# Mutating a minibinder against biotin carboxyl carrier protein

The most distinctive residue of this site is a loop methionine, immediately before the lysine that carries biotin. The target is the biotin carboxyl carrier protein of acetyl-CoA carboxylase from Lactobacillaceae, and the binder is an 88-residue minibinder. Nothing here is measured: the structures and the effects on binding are all computational predictions.

Target sequence: MTLEEIQAIIRQINDSDIREINLDYQDIHLYLNKNENSHQTAGTVSQGSTPAKSEKPSEEAQPTEQTKNQSAESPKTEATTIKAPLVGVIYLKPSPDQPAYKKVGDHVSAGEVVCVIEAMKMMTEIKSKVAGTISKILVENEEVVEYDQPLFEVTK

Starting binder: GRLFINATIKKKDDSPYDRILAASERARSEFRRLLGKNFGMALLQEVEPDGTYYNVLYAYKIPASESYDTIVEYMKRMLYASYEISRQ

Here is the predicted structure of the unmutated complex.
């Protein structure tokens, strides 16, 4: 990339509504931020900042005993999904040379890190809100994920 | 490689949220068609006393074989998409 091309890109960014850009490609590392105050977290929706326990397992007409059937029946799943709180690149491993934080079948505790999402220059640890077993991993390592995208299923 | 963009748009209260959301969804669909799973986008709304702010966030995982001319073209398309969203 020539100096003239770099200058043209910077001018276009400066003349636009772009407030922050991070480009990492080959030998080019471009970071620009037009904010007057340094916000280090981009687009993070507050996770658990409200103490709202929005689940209401108050419905409890004790179900009658389960009748076993030979037919395949989906068990009543109490699965909880762990969702992306931001758009970015997901990492299921702490580094390329290490095993994943979690695998299907692993136990997870509330507050335990299950993956990381990179956005801009920030790495956001994603923690389970519940304890249980990882029943599904719904994304691949280094995939781009979007806000509210399901990442994991956890069953109790 | 990676490309992340945050475009911030300020609106007065007279802009319908549904038109901004629809424009954002059209842009997302076009980029997903073009870039596939290497692309993600978000529209975030922040209501403040002086107006409503929309952050349009773009994420692109750049394939190793991609040329920088193509990356610049995608940046220009994201700038244009942000402008179209801002016009709603």
């Amino acid at each position: 990339m020539t100096l003239e091309e770099i200058q043209a890109i910077i001018r276009q960014i400066n003349d636009s509504d772009i407030r922050e850009i991070n480009l990492d490609y080959q030998d080019i590392h471009l970071y620009l931020n037009k904010n007057e105050n340094s916000h280090q977290t981009a687009g993070t929706v507050s996770q658990g900042s409200t103490p709202a326990k929005s689940e209401k397992p108050s419905e409890e007409a004790q179900p009658t005993e389960q009748t076993k059937n030979q037919s395949a029946e989906s068990p009543k799943t109490e699965a909880t999904t762990i969702k992306a709180p931001l758009v970015g690149v997901i990492y299921l491993k702490p580094s390329p040379d290490q095993p994943a934080y979690k695998k299907v079948g692993d136990h997870v505790s509330a507050g335990e890190v299950v993956c990381v999402i990179e956005a801009m220059k920030m790495m956001t640890e994603i923690k389970s809100k519940v304890a249980g077993t990882i029943s599904k991993i719904l994304v691949e390592n280094e995939e781009v994920v979007e806000y509210d995208q399901p990442l994991f299923e956890v069953t109790k | 490689g990676r490309l992340f963009i945050n475009a911030t748009i300020k609106k007065k209260d007279d802009s319908p949220y549904d038109r901004i959301l629809a424009a954002s969804e059209r842009a997302r669909s076009e980029f997903r068609r073009l870039l596939g799973k290497n692309f993600g986008m978000a529209l975030l709304q922040e209501v403040e006393p002086d107006g409503t702010y929309y952050n349009v966030l773009y994420a692109y995982k750049i394939p190793a074989s991609e040329s920088y001319d193509t990356i610049v073209e995608y940046m220009k398309r994201m700038l244009y998409a942000s402008y179209e969203i801002s016009r709603q």

The binder's first strand pairs with the target backbone from D17 to D24. Its second helix lies against the target's N-terminal hydrophobic residues, while its other strands and first helix meet target V87, E142 and E146. Each mutant is compared with the baseline, the best design so far, which at first is the starting binder.

## G40→I

With G40→I, predicted affinity falls sharply. Binder G40, in the second strand, only grazes target V87, V144 and E146, and the mutant has no reliably modelled binding position. A branched side chain probably needs room that is unavailable where the strand approaches the target so closely.

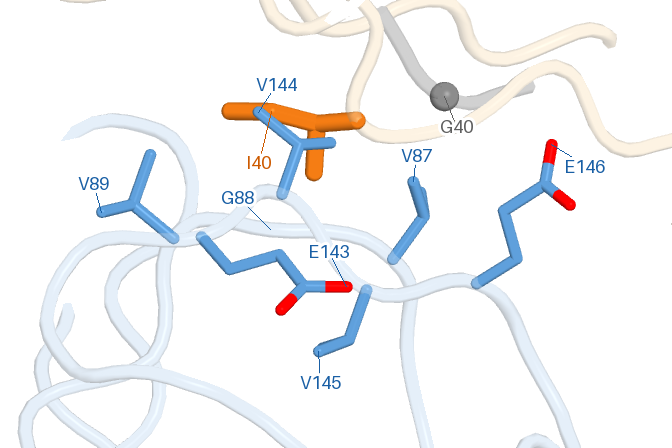
G40→I laid onto the baseline pose near target V87, V144 and E146, with the old residue gray, the new one orange and target residues blue. The close-ups each come from a single predicted structure, whose polar contacts are dashed; the text goes by what most predictions agree on, which may be fewer bonds.

## R28→L

R28→L is expected to be a much weaker binder. From the first helix, binder R28 rests against target E146 and forms a salt bridge with it. Leucine is shorter and uncharged, and the complex becomes uncertain, which suggests that this charge pair helps hold the binder in place.

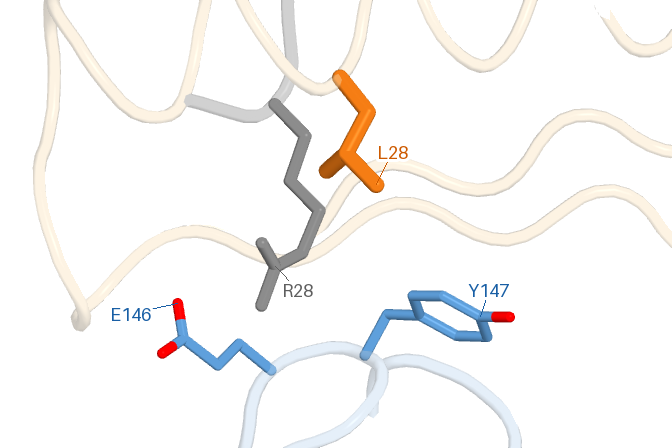
R28→L beside target E146 and Y147.

## I71→E

Predicted binding is greatly reduced by I71→E. Binder I71, on the second helix, sits against target L23 and Y25, whereas the glutamate mutant cannot be placed with confidence. The likely cost is stripping water from a carboxylate to fit it into a hydrophobic contact.

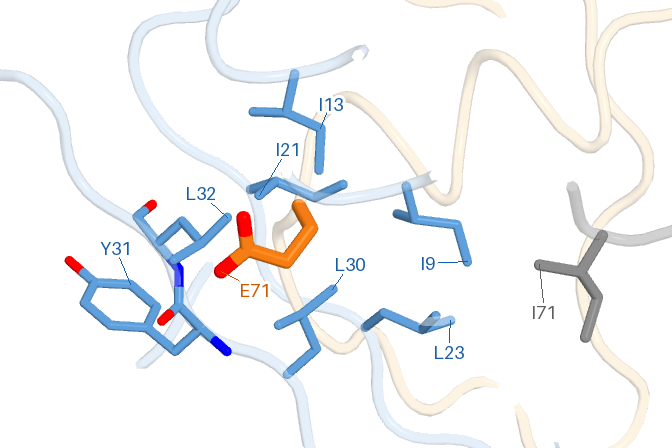
I71→E laid onto the baseline pose, with target I9, I21, L23 and L30.

## L3→F/K61→Y

The L3→F/K61→Y mutant is far less likely to bind, by the model. Binder L3, in the first strand, contacts target I21 and L23. Binder K61, in the third, makes a salt bridge with target E142 and hydrogen-bonds to its backbone. No dependable pose remains with the aromatic replacements. Added bulk and lost charge are both plausible causes, and this mutant cannot separate them.

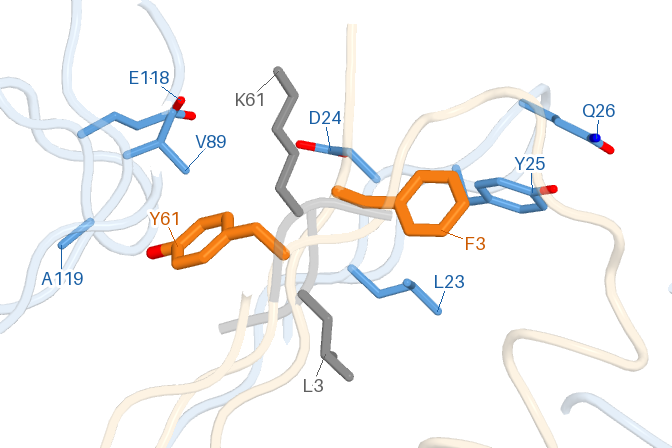
L3→F/K61→Y laid onto the baseline pose, with target L23, Y25, V89 and E118.

## F4→V

F4→V brings a large fall in predicted affinity. Binder F4 pairs its backbone with target N22 while its ring lies against target V89, E118, A119 and M120, the methionine beside the biotin site. The mutant's placement is unresolved. Valine can make the same backbone bonds, so the missing ring is the likelier explanation.

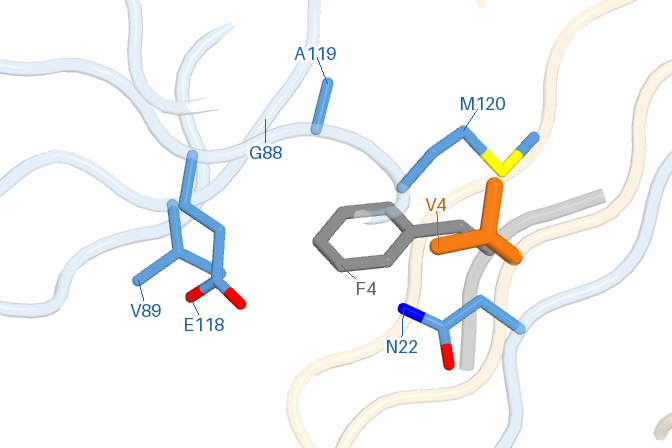
F4→V laid onto the baseline pose among target N22, V89, E118, A119 and M120.

## N38→D

By the model, N38→D is much less likely to bind. Binder N38 sits in a loop that just brushes target V144, and the aspartate version yields no trustworthy complex. So light a contact does not explain the loss, although repulsion from the acidic residues around target V144 is a possibility.

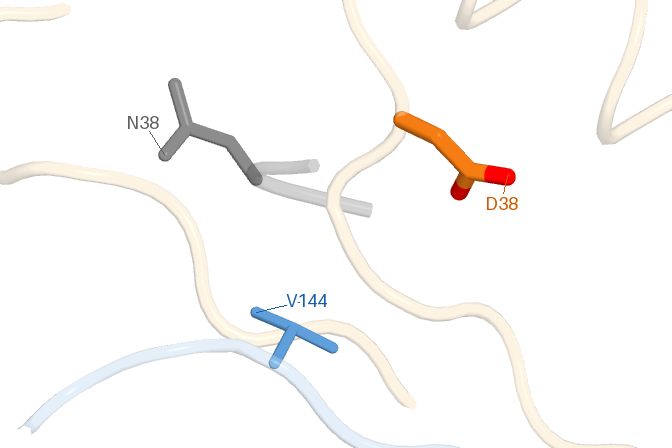
N38→D laid onto the baseline pose next to target V144.

## M75→Y

Predicted binding is reduced with M75→Y. On the second helix, binder M75 lightly touches target I9, I13, I21 and L23. The tyrosine settles against target M1 and L23, and the pose shifts: binder F4 now pairs with target D24 instead of N22, and binder L3 trades target I21 for Y25. The larger ring may be hard to accommodate, though the contacts do not show where the cost lies.

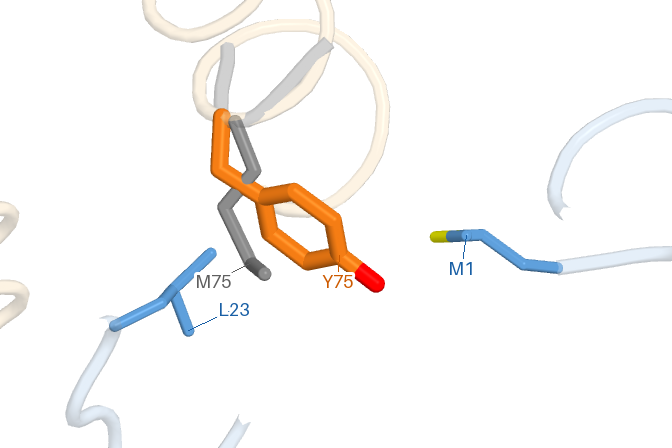
M75→Y with target M1 and L23, the baseline binder laid onto the new pose.

## G40→N

G40→N is expected to be a weaker binder. The glycine's glancing approach to target V87, V144 and E146 again gives way to an uncertain complex, though the penalty is smaller than with isoleucine. Since a polar and a hydrophobic replacement both lose ground, the position probably depends on glycine's small size or backbone freedom.

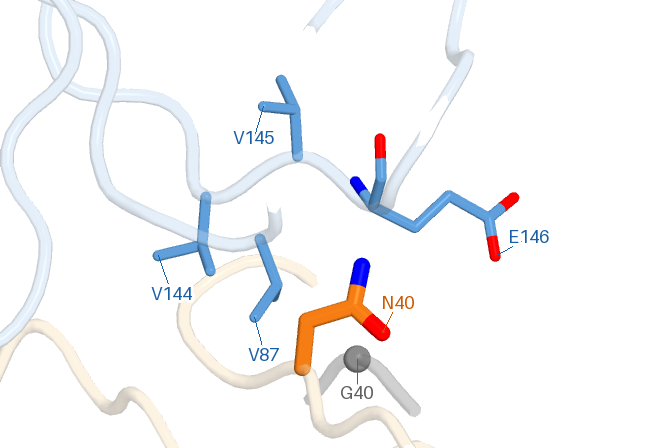
G40→N facing target V87, V144, V145 and E146.

## I71→K/V72→L

Predicted affinity drops steeply for I71→K/V72→L. In the baseline, binder I71 covers target L23 and Y25, and its helical neighbour V72 meets target M1 and I9. The mutant has no convincing pose. Together with I71→E, this suggests that charge of either sign suits binder position 71 poorly, but the leucine may also contribute.

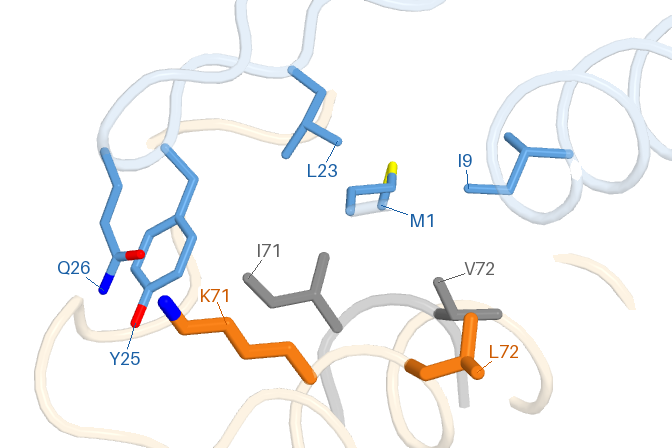
I71→K/V72→L laid onto the baseline pose, with target M1, I9, L23 and Y25.

## K61→N

K61→N leaves predicted binding much reduced. Binder K61 reaches both the carboxylate and the backbone of target E142, and with asparagine the binder is no longer reliably positioned. A short, neutral amide presumably lacks the necessary reach and charge. Loss of that charge would also fit the earlier mutant containing K61→Y.

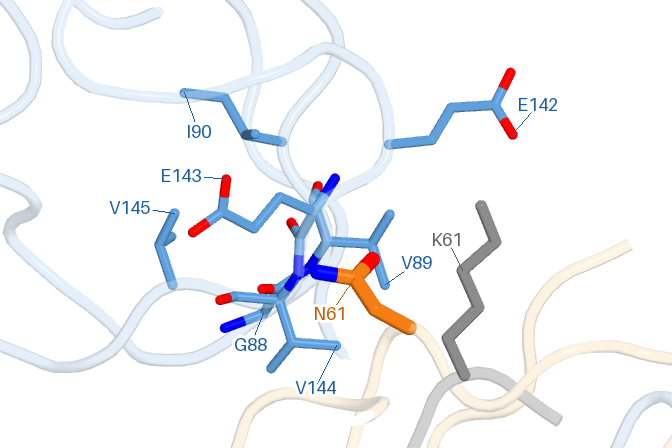
K61→N laid onto the baseline pose near target V89, E142 and V144.

## K10→E

Predicted affinity rises with K10→E. Binder K10, in the first strand, has no consistent partner on the target. The glutamate lies against target R19 and forms a salt bridge with it, while its backbone pairs with target D17. Offering the arginine an opposite charge plausibly secures this end of the strand.

The strand pairing also slides. Binder F4 leaves target N22 and takes over the backbone bond to target D24 from binder R2, which gains contact with target V89. Binder L3 moves from target I21 to Y25. M75→Y produces a similar shift, so the shift alone is unlikely to explain the gain. K10→E is carried forward as the baseline.

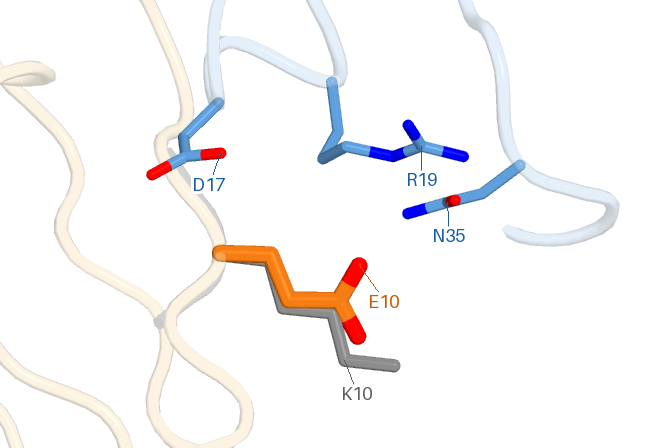
K10→E with target D17, R19 and N35, the previous binder laid onto the new pose.

## R2→P

Adding R2→P gives what is expected to be a stronger binder. In the loop before the first strand, binder R2 contacts target V89, hydrogen-bonds to Y91 and forms a salt bridge with E118. Proline keeps only the V89 contact, while binder S86 gains one with target I18. These contacts do not readily explain the improvement; perhaps proline stiffens the entry to the strand, and the polar bonds are worth little. The baseline now carries R2→P/K10→E.

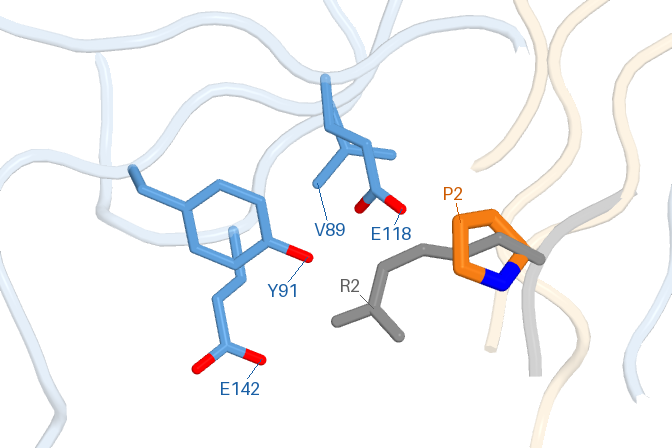
R2→P beside target V89, Y91, E118 and E142.

## L3→F

On this baseline, L3→F is less likely to bind, by the model. Binder L3 touches both target L23 and Y25, but phenylalanine retains only Y25. Elsewhere, a salt bridge between binder R32 and target E146 disappears. Leucine seems to fit this spot better than a flat ring, and it stays. Because the baseline has changed, this does not tell us how much L3→F costs in the earlier double mutant.

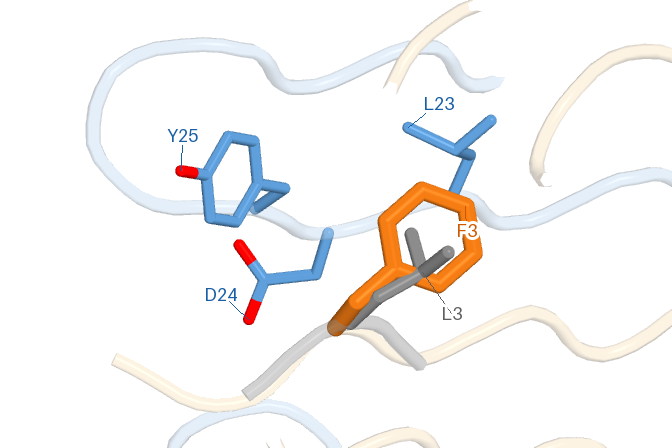
L3→F against target L23, D24 and Y25.

## Q45→R/I71→V

Predicted binding is essentially unchanged by Q45→R/I71→V. Binder Q45, in the second strand, makes backbone hydrogen bonds with target T50, whereas the arginine has no persistent contact here. Binder L21 also loses target K53. Valine preserves the isoleucine's contact with target Y25, and binder Y68 and L79 gain contacts with target Y25 and L23, respectively.

Gains and losses may cancel, or both mutations may be nearly neutral. A smaller hydrophobic residue at binder position 71 appears tolerable in this combination, but the baseline stays as it is.

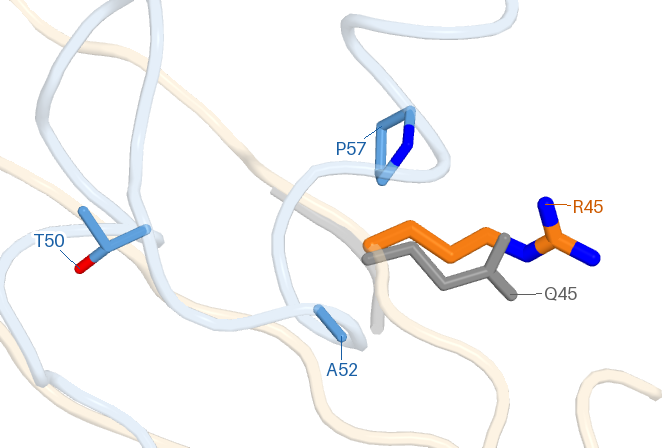
Q45→R in the Q45→R/I71→V mutant, with target T50, A52 and P57.

## Q45→R/I62→P

With Q45→R/I62→P, predicted binding is improved. This time binder R45 keeps the glutamine's backbone bonds to target T50, so arginine itself need not break them. In the loop after the third strand, binder I62 rests on target Y25, which the proline only skims. Binder Y68 and L79 again gain target Y25 and L23, and binder E10 adds a hydrogen bond to target N35. Binder K61 loses its bond to the backbone of target E142 but keeps the salt bridge.

Proline may set the loop in a favorable shape, but neither mutation is tested alone, so the credit belongs to the pair. Both are kept.

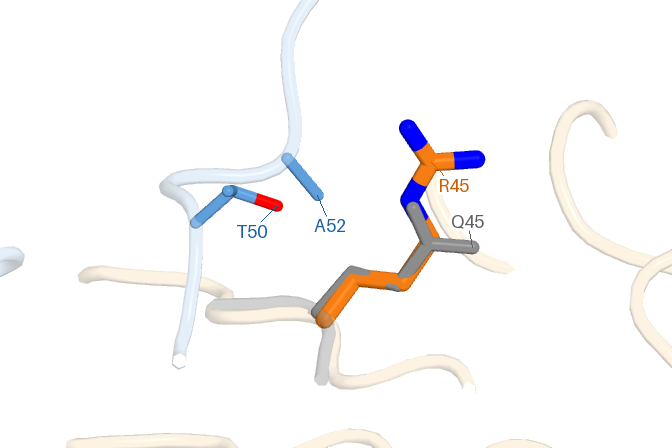
Q45→R in the Q45→R/I62→P mutant, with target T50 and A52.

## R2→P/K10→E/Q45→R/I62→P

The best design overall carries R2→P/K10→E/Q45→R/I62→P. It is expected to be a much stronger binder than the starting design, and its interface is modelled with confidence.

Final binder: GPLFINATIEKKDDSPYDRILAASERARSEFRRLLGKNFGMALLREVEPDGTYYNVLYAYKPPASESYDTIVEYMKRMLYASYEISRQ

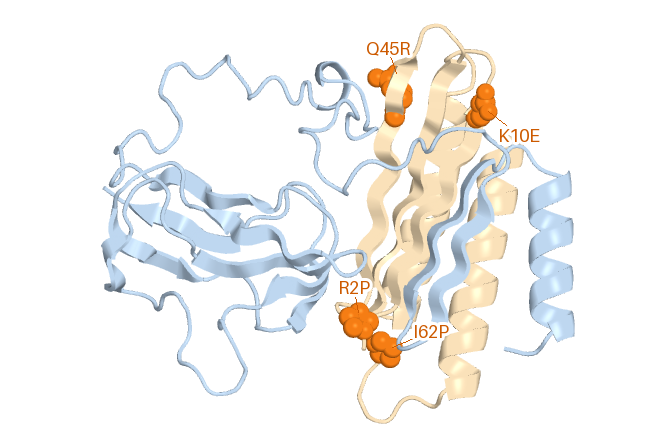
The whole final complex, with the target pale blue, the binder pale orange and side chains that differ from the start as orange spheres.

## What this target wants from a binder

The predictions favor an edge strand that pairs with the target from D17 to D24. Along it, they prefer leucine at binder position 3 against target L23 and Y25, phenylalanine at 4 against the target patch around V89 and M120, and glutamate at 10 opposite target R19. Long, positive side chains at binder positions 28 and 61 complement target E146 and E142.

On the second helix, the favored face is hydrophobic, with binder I71, V72, M75 and L79 covering target M1, I9, L23 and Y25. Proline suits binder position 2, and also 62 when accompanied by arginine at 45, whose backbone pairs with target T50.

The predictions argue against replacing binder G40, putting aspartate at 38 or charge at 71, shrinking F4, or removing the positive charges at 28 and 61. Extra aromatic bulk at binder positions 3 and 75 also lowers predicted affinity, so leucine and methionine remain the preferred side chains there.